Designing a nanobody against a cyanobacterial acyl carrier protein

A methionine on one of the target's helices sits at the centre of this binding site, with acidic residues on one side and a loop bearing a tyrosine on the other. The target is an acyl carrier protein from Cyanophyceae, and the binder is a nanobody. Every structure and binding effect described here is predicted by computer, not measured in a laboratory.

The target sequence: MSNQPLTTLEKSTITSEIVSLILANVRDIAEEQDIEISDNLDENTPLFGKHGLFDSLGLVSLVVAVEEAIADKYGVTVSLADEKAMSQKHSPYRNISSLAEYASSLIPTET

The starting nanobody: QVQLQESGGGLVQPGGSLRLSCAASGTFDSLFPIGWYRQAPGKERELVASILPGGRLYYAESVEGRFTISRDNVKNTLYLQMNSLKPEDTAMYYCRDVLYDSWGQGTQVTVSS

Computed backbone of the complex, before any changes:
Amino acid sequence: MSNQPLTTLEKSTITSEIVSLILANVRDIAEEQDIEISDNLDENTPLFGKHGLFDSLGLVSLVVAVEEAIADKYGVTVSLADEKAMSQKHSPYRNISSLAEYASSLIPTET
Amino acid sequence: QVQLQESGGGLVQPGGSLRLSCAASGTFDSLFPIGWYRQAPGKERELVASILPGGRLYYAESVEGRFTISRDNVKNTLYLQMNSLKPEDTAMYYCRDVLYDSWGQGTQVTVSS
């Protein structure tokens, strides 16, 4: 077991879990919309913009699916498109990693 | 890709008004946040006002009651009506569309007697 504080370990675990949630939903939405995706899909995959997987409608579908998955898994309601997204230095919608990190920041941690 | 161009800044006396415009090269997506920031010399850029999904509005405490954000989806233009201007409002004002990670080039507002 790690000697790190429980709060730090919980944050790292939550972020990893959200990356997995996003990856699964990216695959589902891409299949539904006949979007070809690489076997190398990972957290650095662009979601929107230049080289991004999705147009705005696909991205909305993903955001809604991720919000629902977070509510189901963590029991909290978050909005990934609220004013706090405006406070981010870079768009949270750029790639899977940026979306996961932003979403993780909205989930309360319990010690 | 969306390009943004701010206009409407200028020199105004305290108590005066200005209306800023931000023309977009494409349609604003109503499902993602858009808004106005400002940056005074030597300070970090701060969020001033935004339009959120569902039409909900956000204002920084320092401008609430004096500034009004709005948009025209036909003209693809975001506005900031600034009333009762104070010297503290002096800054470069930027619009941002967070979906595209896009910023405008800014328009200067100077409030001085």
């Amino acid at each position: 077991m790690s000697n790190q504080p429980l709060t730090t370990l919980e944050k790292s675990t939550i972020t990893s879990e959200i990356v997995s949630l996003i990856l699964a939903n990216v695959r589902d939405i891409a299949e539904e919309q006949d979007i070809e995706i690489s076997d190398n899909l990972d957290e650095n995959t662009p979601l929107f913009g230049k080289h991004g997987l999705f147009d705005s409608l696909g991205l909305v579908s993903l955001v809604v699916a991720v919000e629902e998955a977070i509510a189901d898994k963590y029991g909290v309601t978050v909005s990934l498109a609220d004013e706090k997204a405006m406070s981010q230095k870079h768009s949270p919608y750029r790639n899977i990693s940026s979306l996961a990190e932003y979403a993780s920041s909205l989930i309360p941690t319990e010690t | 890709q969306v390009q943004l161009q701010e206009s409407g800044g200028g020199l105004v006396q305290p108590g005066g008004s200005l209306r800023l415009s931000c023309a977009a090269s494409g349609t604003f997506d109503s499902l993602f946040p858009i808004g106005w920031y400002r940056q005074a010399p030597g300070k970090e850029r701060e969020l001033v006002a935004s339009i959120l999904p569902g039409g909900r509005l956000y204002y920084a405490e320092s401008v609430e009651g004096r500034f009004t954000i709005s948009r025209d989806n036909v003209k693809n233009t975001l506005y900031l009506q600034m009333n009762s201007l104070k010297p503290e409002d002096t800054a470069m004002y930027y619009c941002r569309d967070v979906l595209y990670d896009s910023w405008g080039q800014g328009t200067q507002v100077t409030v001085s007697s």

Residues are numbered sequentially along each chain, without an antibody numbering scheme, and all substitutions are in the binder. At the start, its Pro33, Tyr37, Leu47, Ser50 and Val98 surround the target's Met86. Its CDR1 loop reaches the helix bearing target Ser56 and Val60, CDR2 faces Ala81 to Glu83, and CDR3 lies along the loop from Gln88 to Tyr93. Each variant is built on the running best and compared with it.

1. Do p.Gly54Leu and p.Val98Leu reduce the binder's affinity for the target? No, they raise predicted affinity greatly, and this variant becomes the running best. In CDR3, Val98 packs against target Met86, Ser91 and Tyr93. Leucine keeps these contacts and the backbone hydrogen bond to Ser91, while extending to Ala85 and Pro92. Position 54 in CDR2 makes no lasting contact before or after, so better filling at 98 is the likelier explanation.

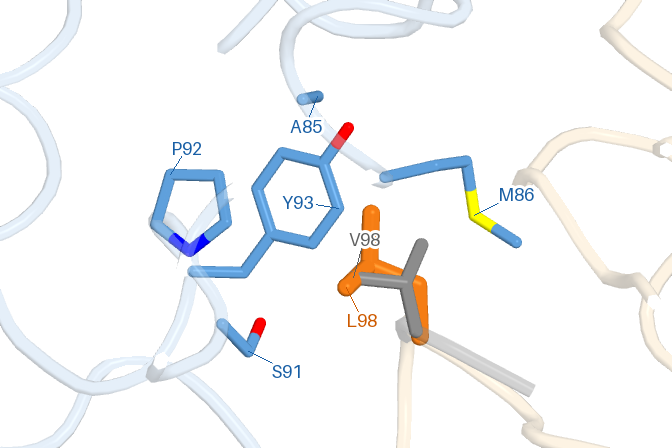
p.Val98Leu beside target Ala85, Met86, Ser91, Pro92 and Tyr93, with the old side chain gray, the new one orange and target residues blue. Each close-up shows one of several predicted models, with close polar atoms joined by dashes; the text follows the consensus of the predictions, so the two can differ.

2. Are p.Pro33Ile and p.Leu98Tyr deleterious to binding? Yes, they are predicted to be severely deleterious. Tyr98 adds hydrogen bonds to the target backbone at Ala85 and Gln88, and Ile33 in CDR1 trades target Ala81 for Tyr93. Meanwhile, binder Leu31, Phe32 and Tyr37 lose packing against Val60, Tyr93 and Met86, respectively. The larger ring may gain its bonds at the expense of the surrounding fit.

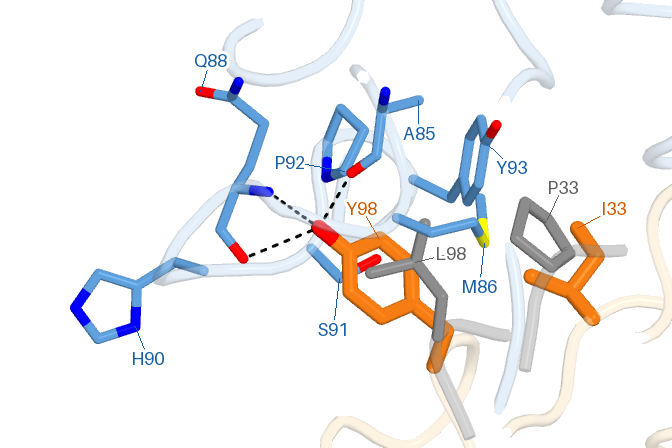
p.Leu98Tyr and p.Pro33Ile near target Ala85, Met86, Gln88 and Tyr93.

3. Do p.Asp29Glu, p.Leu52Phe and p.Tyr58Phe lower affinity? Yes, computed affinity seems to fall sharply. Glu29 in CDR1 keeps the hydrogen bond to target Ser56. In CDR2, Phe52 adds Met86 to its contacts with target Asp82 and Glu83, and Phe58 stays against Glu83. Binder Pro53 loses Ala81 and Leu98 loses Pro92, but these small shifts do not readily explain so large a drop.

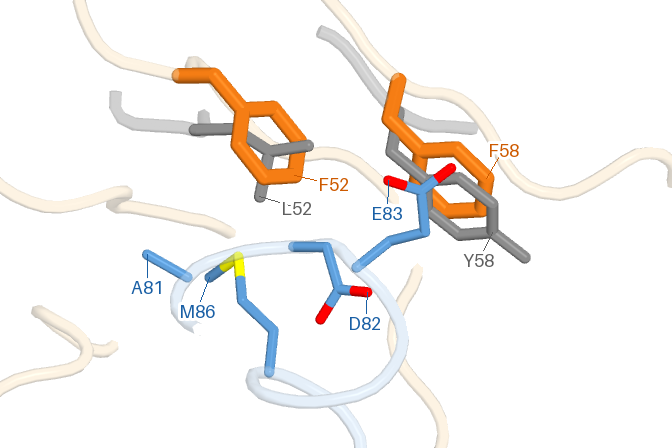
p.Leu52Phe and p.Tyr58Phe beside target Asp82, Glu83 and Met86.

4. With p.Phe32Ala, p.Arg96Lys and p.Leu99Val, would the binder lose its grip? Yes, its modelled grip would loosen greatly. Alanine gives up the packing of Phe32 against target Leu59, Val60 and Tyr93. Lysine loses the hydrogen bonds from Arg96 to the target backbone at Met86, Gln88 and Lys89, perhaps because its amine cannot span them as a guanidinium group does. Val99 exchanges packing on target Phe48 for a backbone bond to Gly49, and the whole binder shifts.

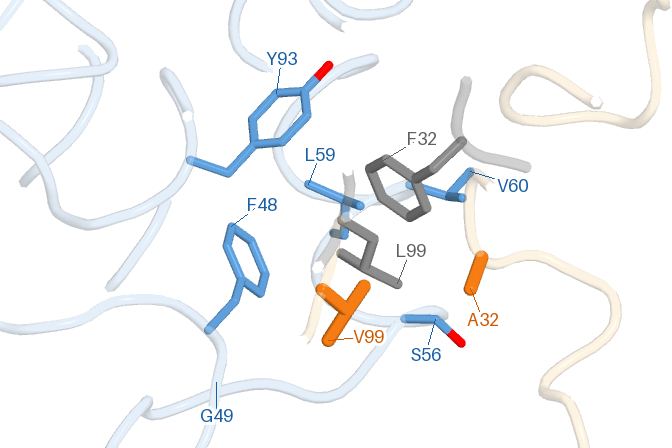
p.Leu99Val and p.Phe32Ala with target Phe48, Gly49, Leu59, Val60 and Tyr93.

5. Do p.Ser50Met and p.Pro53Leu bring about stronger binding than that of the running best? No, predicted binding weakens markedly. In CDR2, Met50 touches target Met86 as serine does, while Leu53 reaches beyond Ala81 to Val60 and Val63. However, binder Leu31 and Phe32 lose Val60, and Pro33 loses Ala81. Added bulk at either position could be displacing CDR1.

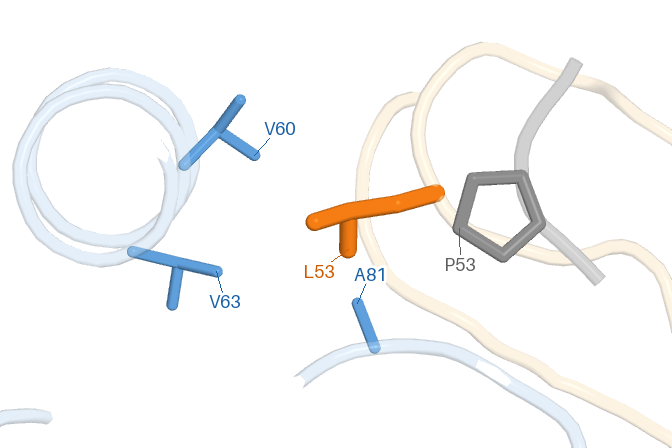
p.Pro53Leu beside target Val60, Val63 and Ala81.

6. Do p.Ile34Tyr and p.Asp101Gln strengthen the binder's hold? No, binding is predicted to get weaker. Position 34 in CDR1 only grazes target Met86 with either residue. In CDR3, Asp101 hydrogen-bonds to the backbone of target Ser91 and forms a salt bridge with Arg94, whereas neutral glutamine merely brushes both. Binder Arg96 also loses its bonds to Met86 and Gln88, suggesting that the aspartate helps organize this polar edge.

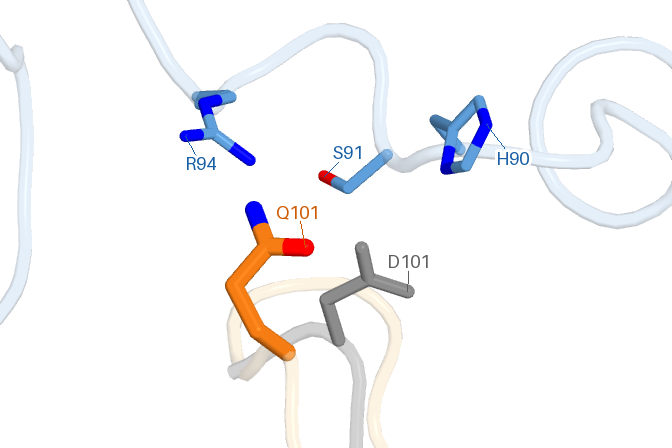
p.Asp101Gln near target His90, Ser91 and Arg94.

7. Do p.Leu31Phe and p.Ile34Gln reduce affinity for the target? No, they raise it in the prediction, and both pass into the running best. Phe31 in CDR1 rests on target Val60 just as leucine does, and Gln34 remains at the fringe of Met86. A broad ring may suit the nonpolar valine, but the contacts are essentially unchanged and leave the gain unexplained.

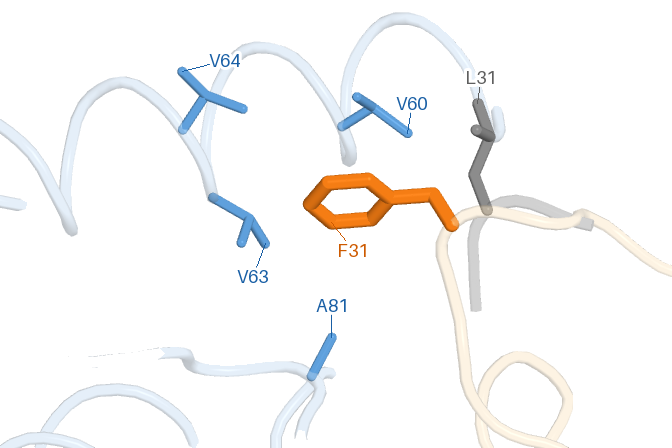
p.Leu31Phe beside target Val60, Val63, Val64 and Ala81.

8. Are p.Gln34Ile and p.Leu98Val deleterious? Yes, strongly so in the model. Both restore starting residues, and position 34 again scarcely meets the target. Valine keeps the backbone bond to target Ser91 but loses packing against Ser91 and Pro92, and contacts gained elsewhere do not compensate. Together with the first variant, this suggests that the reach of leucine matters at 98.

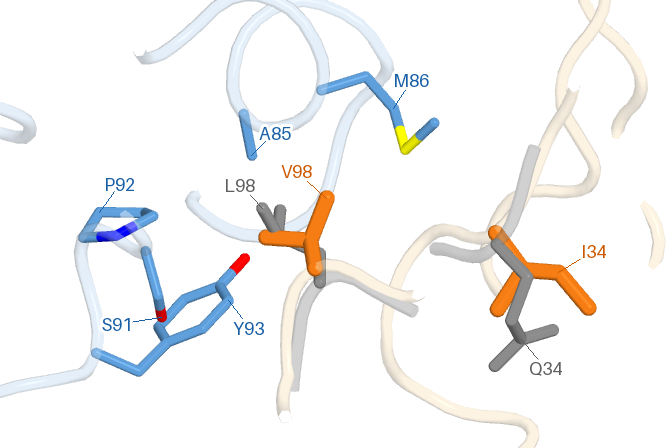
p.Leu98Val and p.Gln34Ile with target Ala85, Met86, Ser91, Pro92 and Tyr93.

9. Do p.Leu98Tyr and p.Leu99Phe diminish affinity? Yes, predicted affinity seems to decrease steeply. Tyr98 again bonds to target Ala85 and Gln88, but loses Pro92 and the backbone bond to Ser91. Phe99 adds target Leu59 to its contact with Phe48. Binder Tyr37 once more loses packing on Met86, and binder Arg56 loses its salt bridge to Asp82. Tyrosine may be too bulky at 98, though it never appears alone.

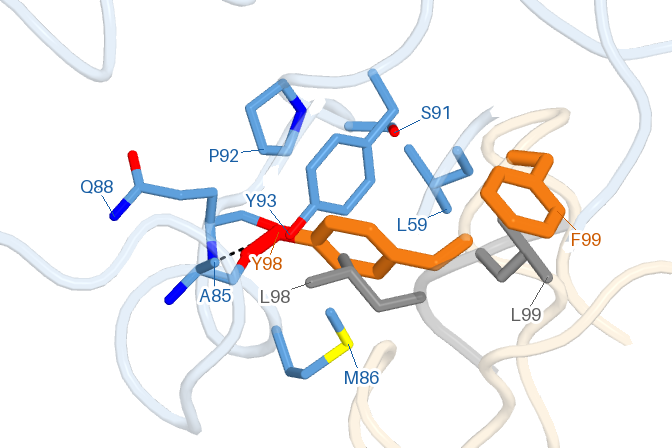
p.Leu98Tyr and p.Leu99Phe near target Leu59, Ala85, Met86, Gln88 and Ser91.

10. If the variant with p.Phe28Asp, p.Pro33Leu and p.Pro53Leu were made, would it lose grip? No, its grip is expected to tighten, and it becomes the running best. Leu33 keeps target Ala81 and Met86 and adds Tyr93, while Leu53 adds Val60 to Ala81. Position 28 in CDR1 has no stable target contact either way. Binder Asp29 gains contacts with target Phe48 and Ser56, although Phe31 and Phe32 lose some packing. The leucines plausibly cover this nonpolar patch better than prolines. Leu53 also appears in the fifth variant, so that loss may stem from Met50 or from the combination.

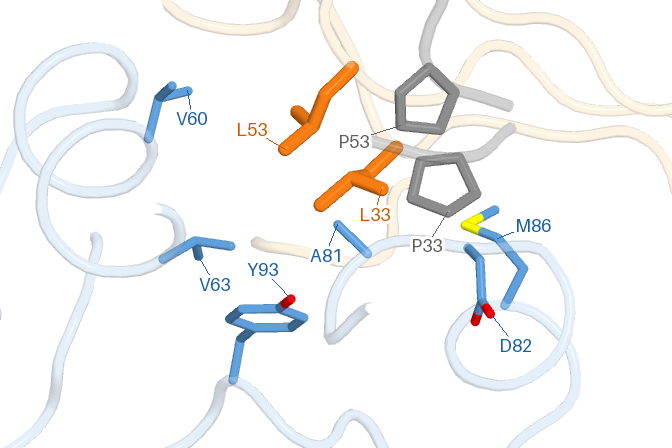
p.Pro33Leu and p.Pro53Leu beside target Val60, Ala81, Met86 and Tyr93.

11. Do p.Leu99Tyr and p.Tyr100Phe give stronger binding than the running best? No, computed binding weakens greatly. Leu99 now lies against target Phe48, Leu59 and Tyr93. Tyrosine keeps only Phe48, adding a bond to its backbone, while Phe100 loses the contact Tyr100 makes with that residue. Binder Asp29 also lets go of Ser56. A new hydrogen bond seems poor compensation for these losses.

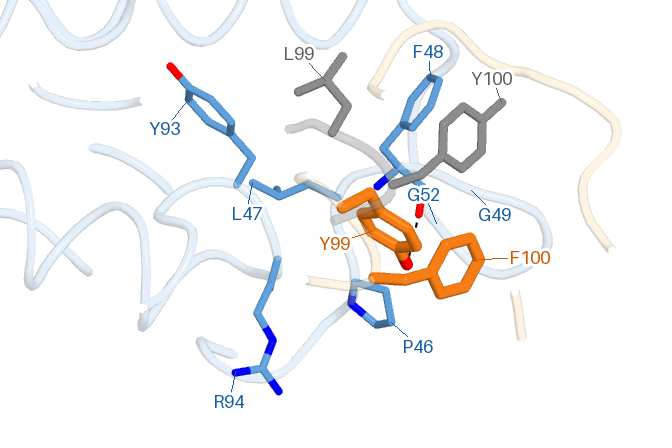
p.Leu99Tyr and p.Tyr100Phe near target Phe48, Gly49 and Tyr93.

12. Do p.Gln34Pro, p.Tyr58His and p.Arg96Tyr strengthen the hold on the target? No, modelled binding gets much weaker. Pro34 stays peripheral and His58 still meets target Glu83, but Tyr96 only skims Ser91, abandoning the arginine's bonds to Met86, Gln88 and Lys89. Binder Leu98 also loses its backbone bond to Ser91. As with lysine, loss of the arginine's bonds is a likely contributor.

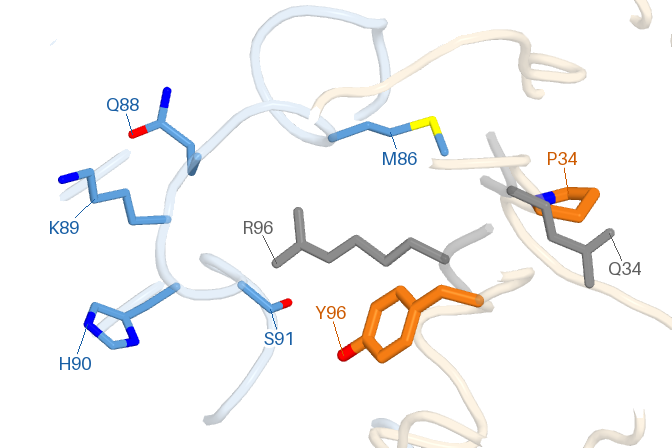
p.Arg96Tyr and p.Gln34Pro with target Met86, Gln88, Lys89 and Ser91.

13. Do p.Leu33Asp, p.Ser50Phe and p.Tyr58Arg reduce affinity? Yes, they are predicted to reduce it greatly. The binder cannot be placed reliably, so its new contacts are unknown. The old ones suggest two difficulties: aspartate brings charge to where Leu33 meets target Ala81, Met86 and Tyr93, and phenylalanine needs much more room than Ser50 beside Met86. Whether Arg58 could pair with target Glu83 remains open.

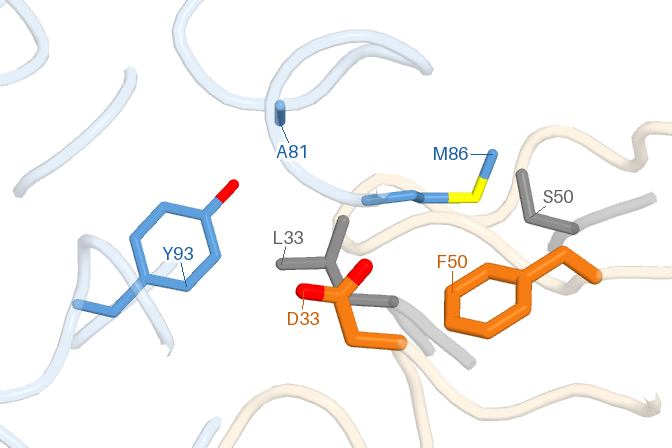
p.Leu33Asp and p.Ser50Phe with target Ala81, Met86 and Tyr93.

14. Are p.Phe31Ile and p.Asp101Leu deleterious to binding? Yes, the predicted harm is large. Phe31 by now only brushes target Ser56, and isoleucine makes no lasting contact. Leu101 rests against target Ser91 and Arg94, but its hydrocarbon side chain cannot replace the aspartate's hydrogen bond. That may contribute, along with binder Asp29 and Leu33 losing some packing.

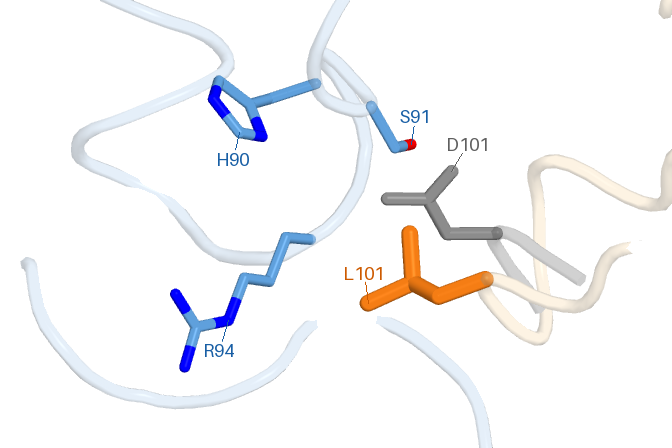
p.Asp101Leu beside target His90, Ser91 and Arg94.

15. Do p.Leu33Ser and p.Asp101Lys lower affinity? Yes, computed affinity seems to drop far, though no trustworthy binding arrangement emerges. Serine is presumably too small and polar to cover target Ala81, Met86 and Tyr93 as leucine does. Lysine reverses the charge of the residue that bonds to target Ser91, near the positive Arg94. Either change could be responsible.

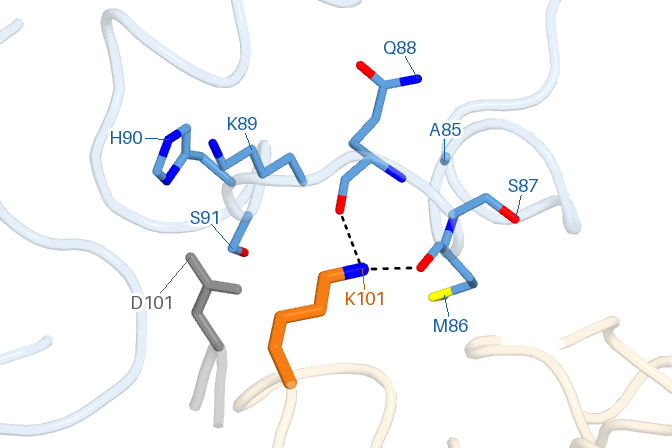
p.Asp101Lys with the target stretch from Ala85 to Ser91.

16. With p.Gly35Leu and p.Ser50Gly, would the binder lose grip? Yes, its predicted grip would slacken greatly. Leu35 in CDR1 packs against target Met86, which Gly35 hardly reaches, while Gly50 gives up the serine's contact with it. Farther away, binder Asp29 loses Phe48 and its hydrogen bonds to Ser56. Moving bulk around the methionine may alter how the whole binder sits.

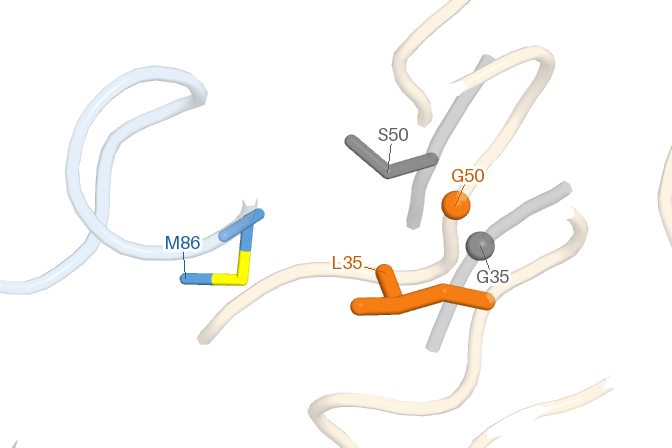
p.Gly35Leu and p.Ser50Gly around target Met86.

The best design overall is the tenth variant, which carries p.Phe28Asp, p.Leu31Phe, p.Pro33Leu, p.Ile34Gln, p.Pro53Leu, p.Gly54Leu and p.Val98Leu. It is predicted to bind far better than the starting nanobody, and its interface is modelled with confidence.

Its sequence: QVQLQESGGGLVQPGGSLRLSCAASGTDDSFFLQGWYRQAPGKERELVASILLLGRLYYAESVEGRFTISRDNVKNTLYLQMNSLKPEDTAMYYCRDLLYDSWGQGTQVTVSS

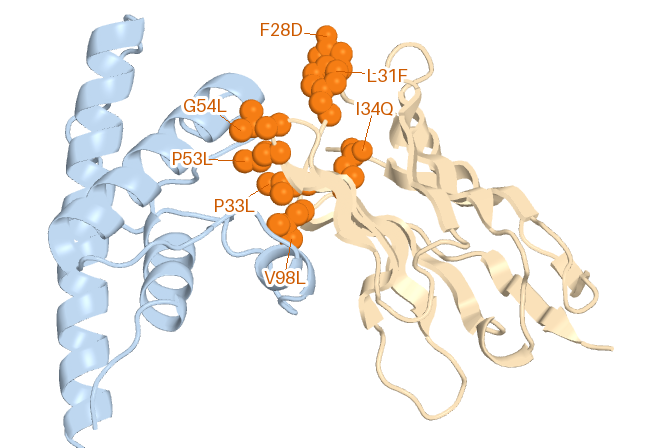
The final complex, with the target pale blue, the binder pale orange and side chains that differ from the start as orange spheres.

What does this target want from a binder? Since every variant changes several residues, preferences at single positions are inferences. The predictions favor a close, largely nonpolar enclosure for target Met86, formed by binder Leu33, Tyr37, Leu47 and Leu98 with a small serine at 50. They favor further nonpolar cover from binder Phe32 and Leu53 over target Val60, and from Leu99 and Tyr100 over Phe48. At the edges, they favor binder Arg96 bonding to the backbone of target Met86, Gln88 and Lys89, Asp101 to Ser91, and Asp29 to Ser56, with Leu52 and Tyr58 retained beside Asp82 and Glu83.

The predictions argue against valine or tyrosine at binder position 98, aromatic rings at 99, polar residues at 33, extra bulk at 35 or 50, and replacing Arg96 or Asp101. Above all, they disfavor gaining a contact in one place by loosening the fit around it.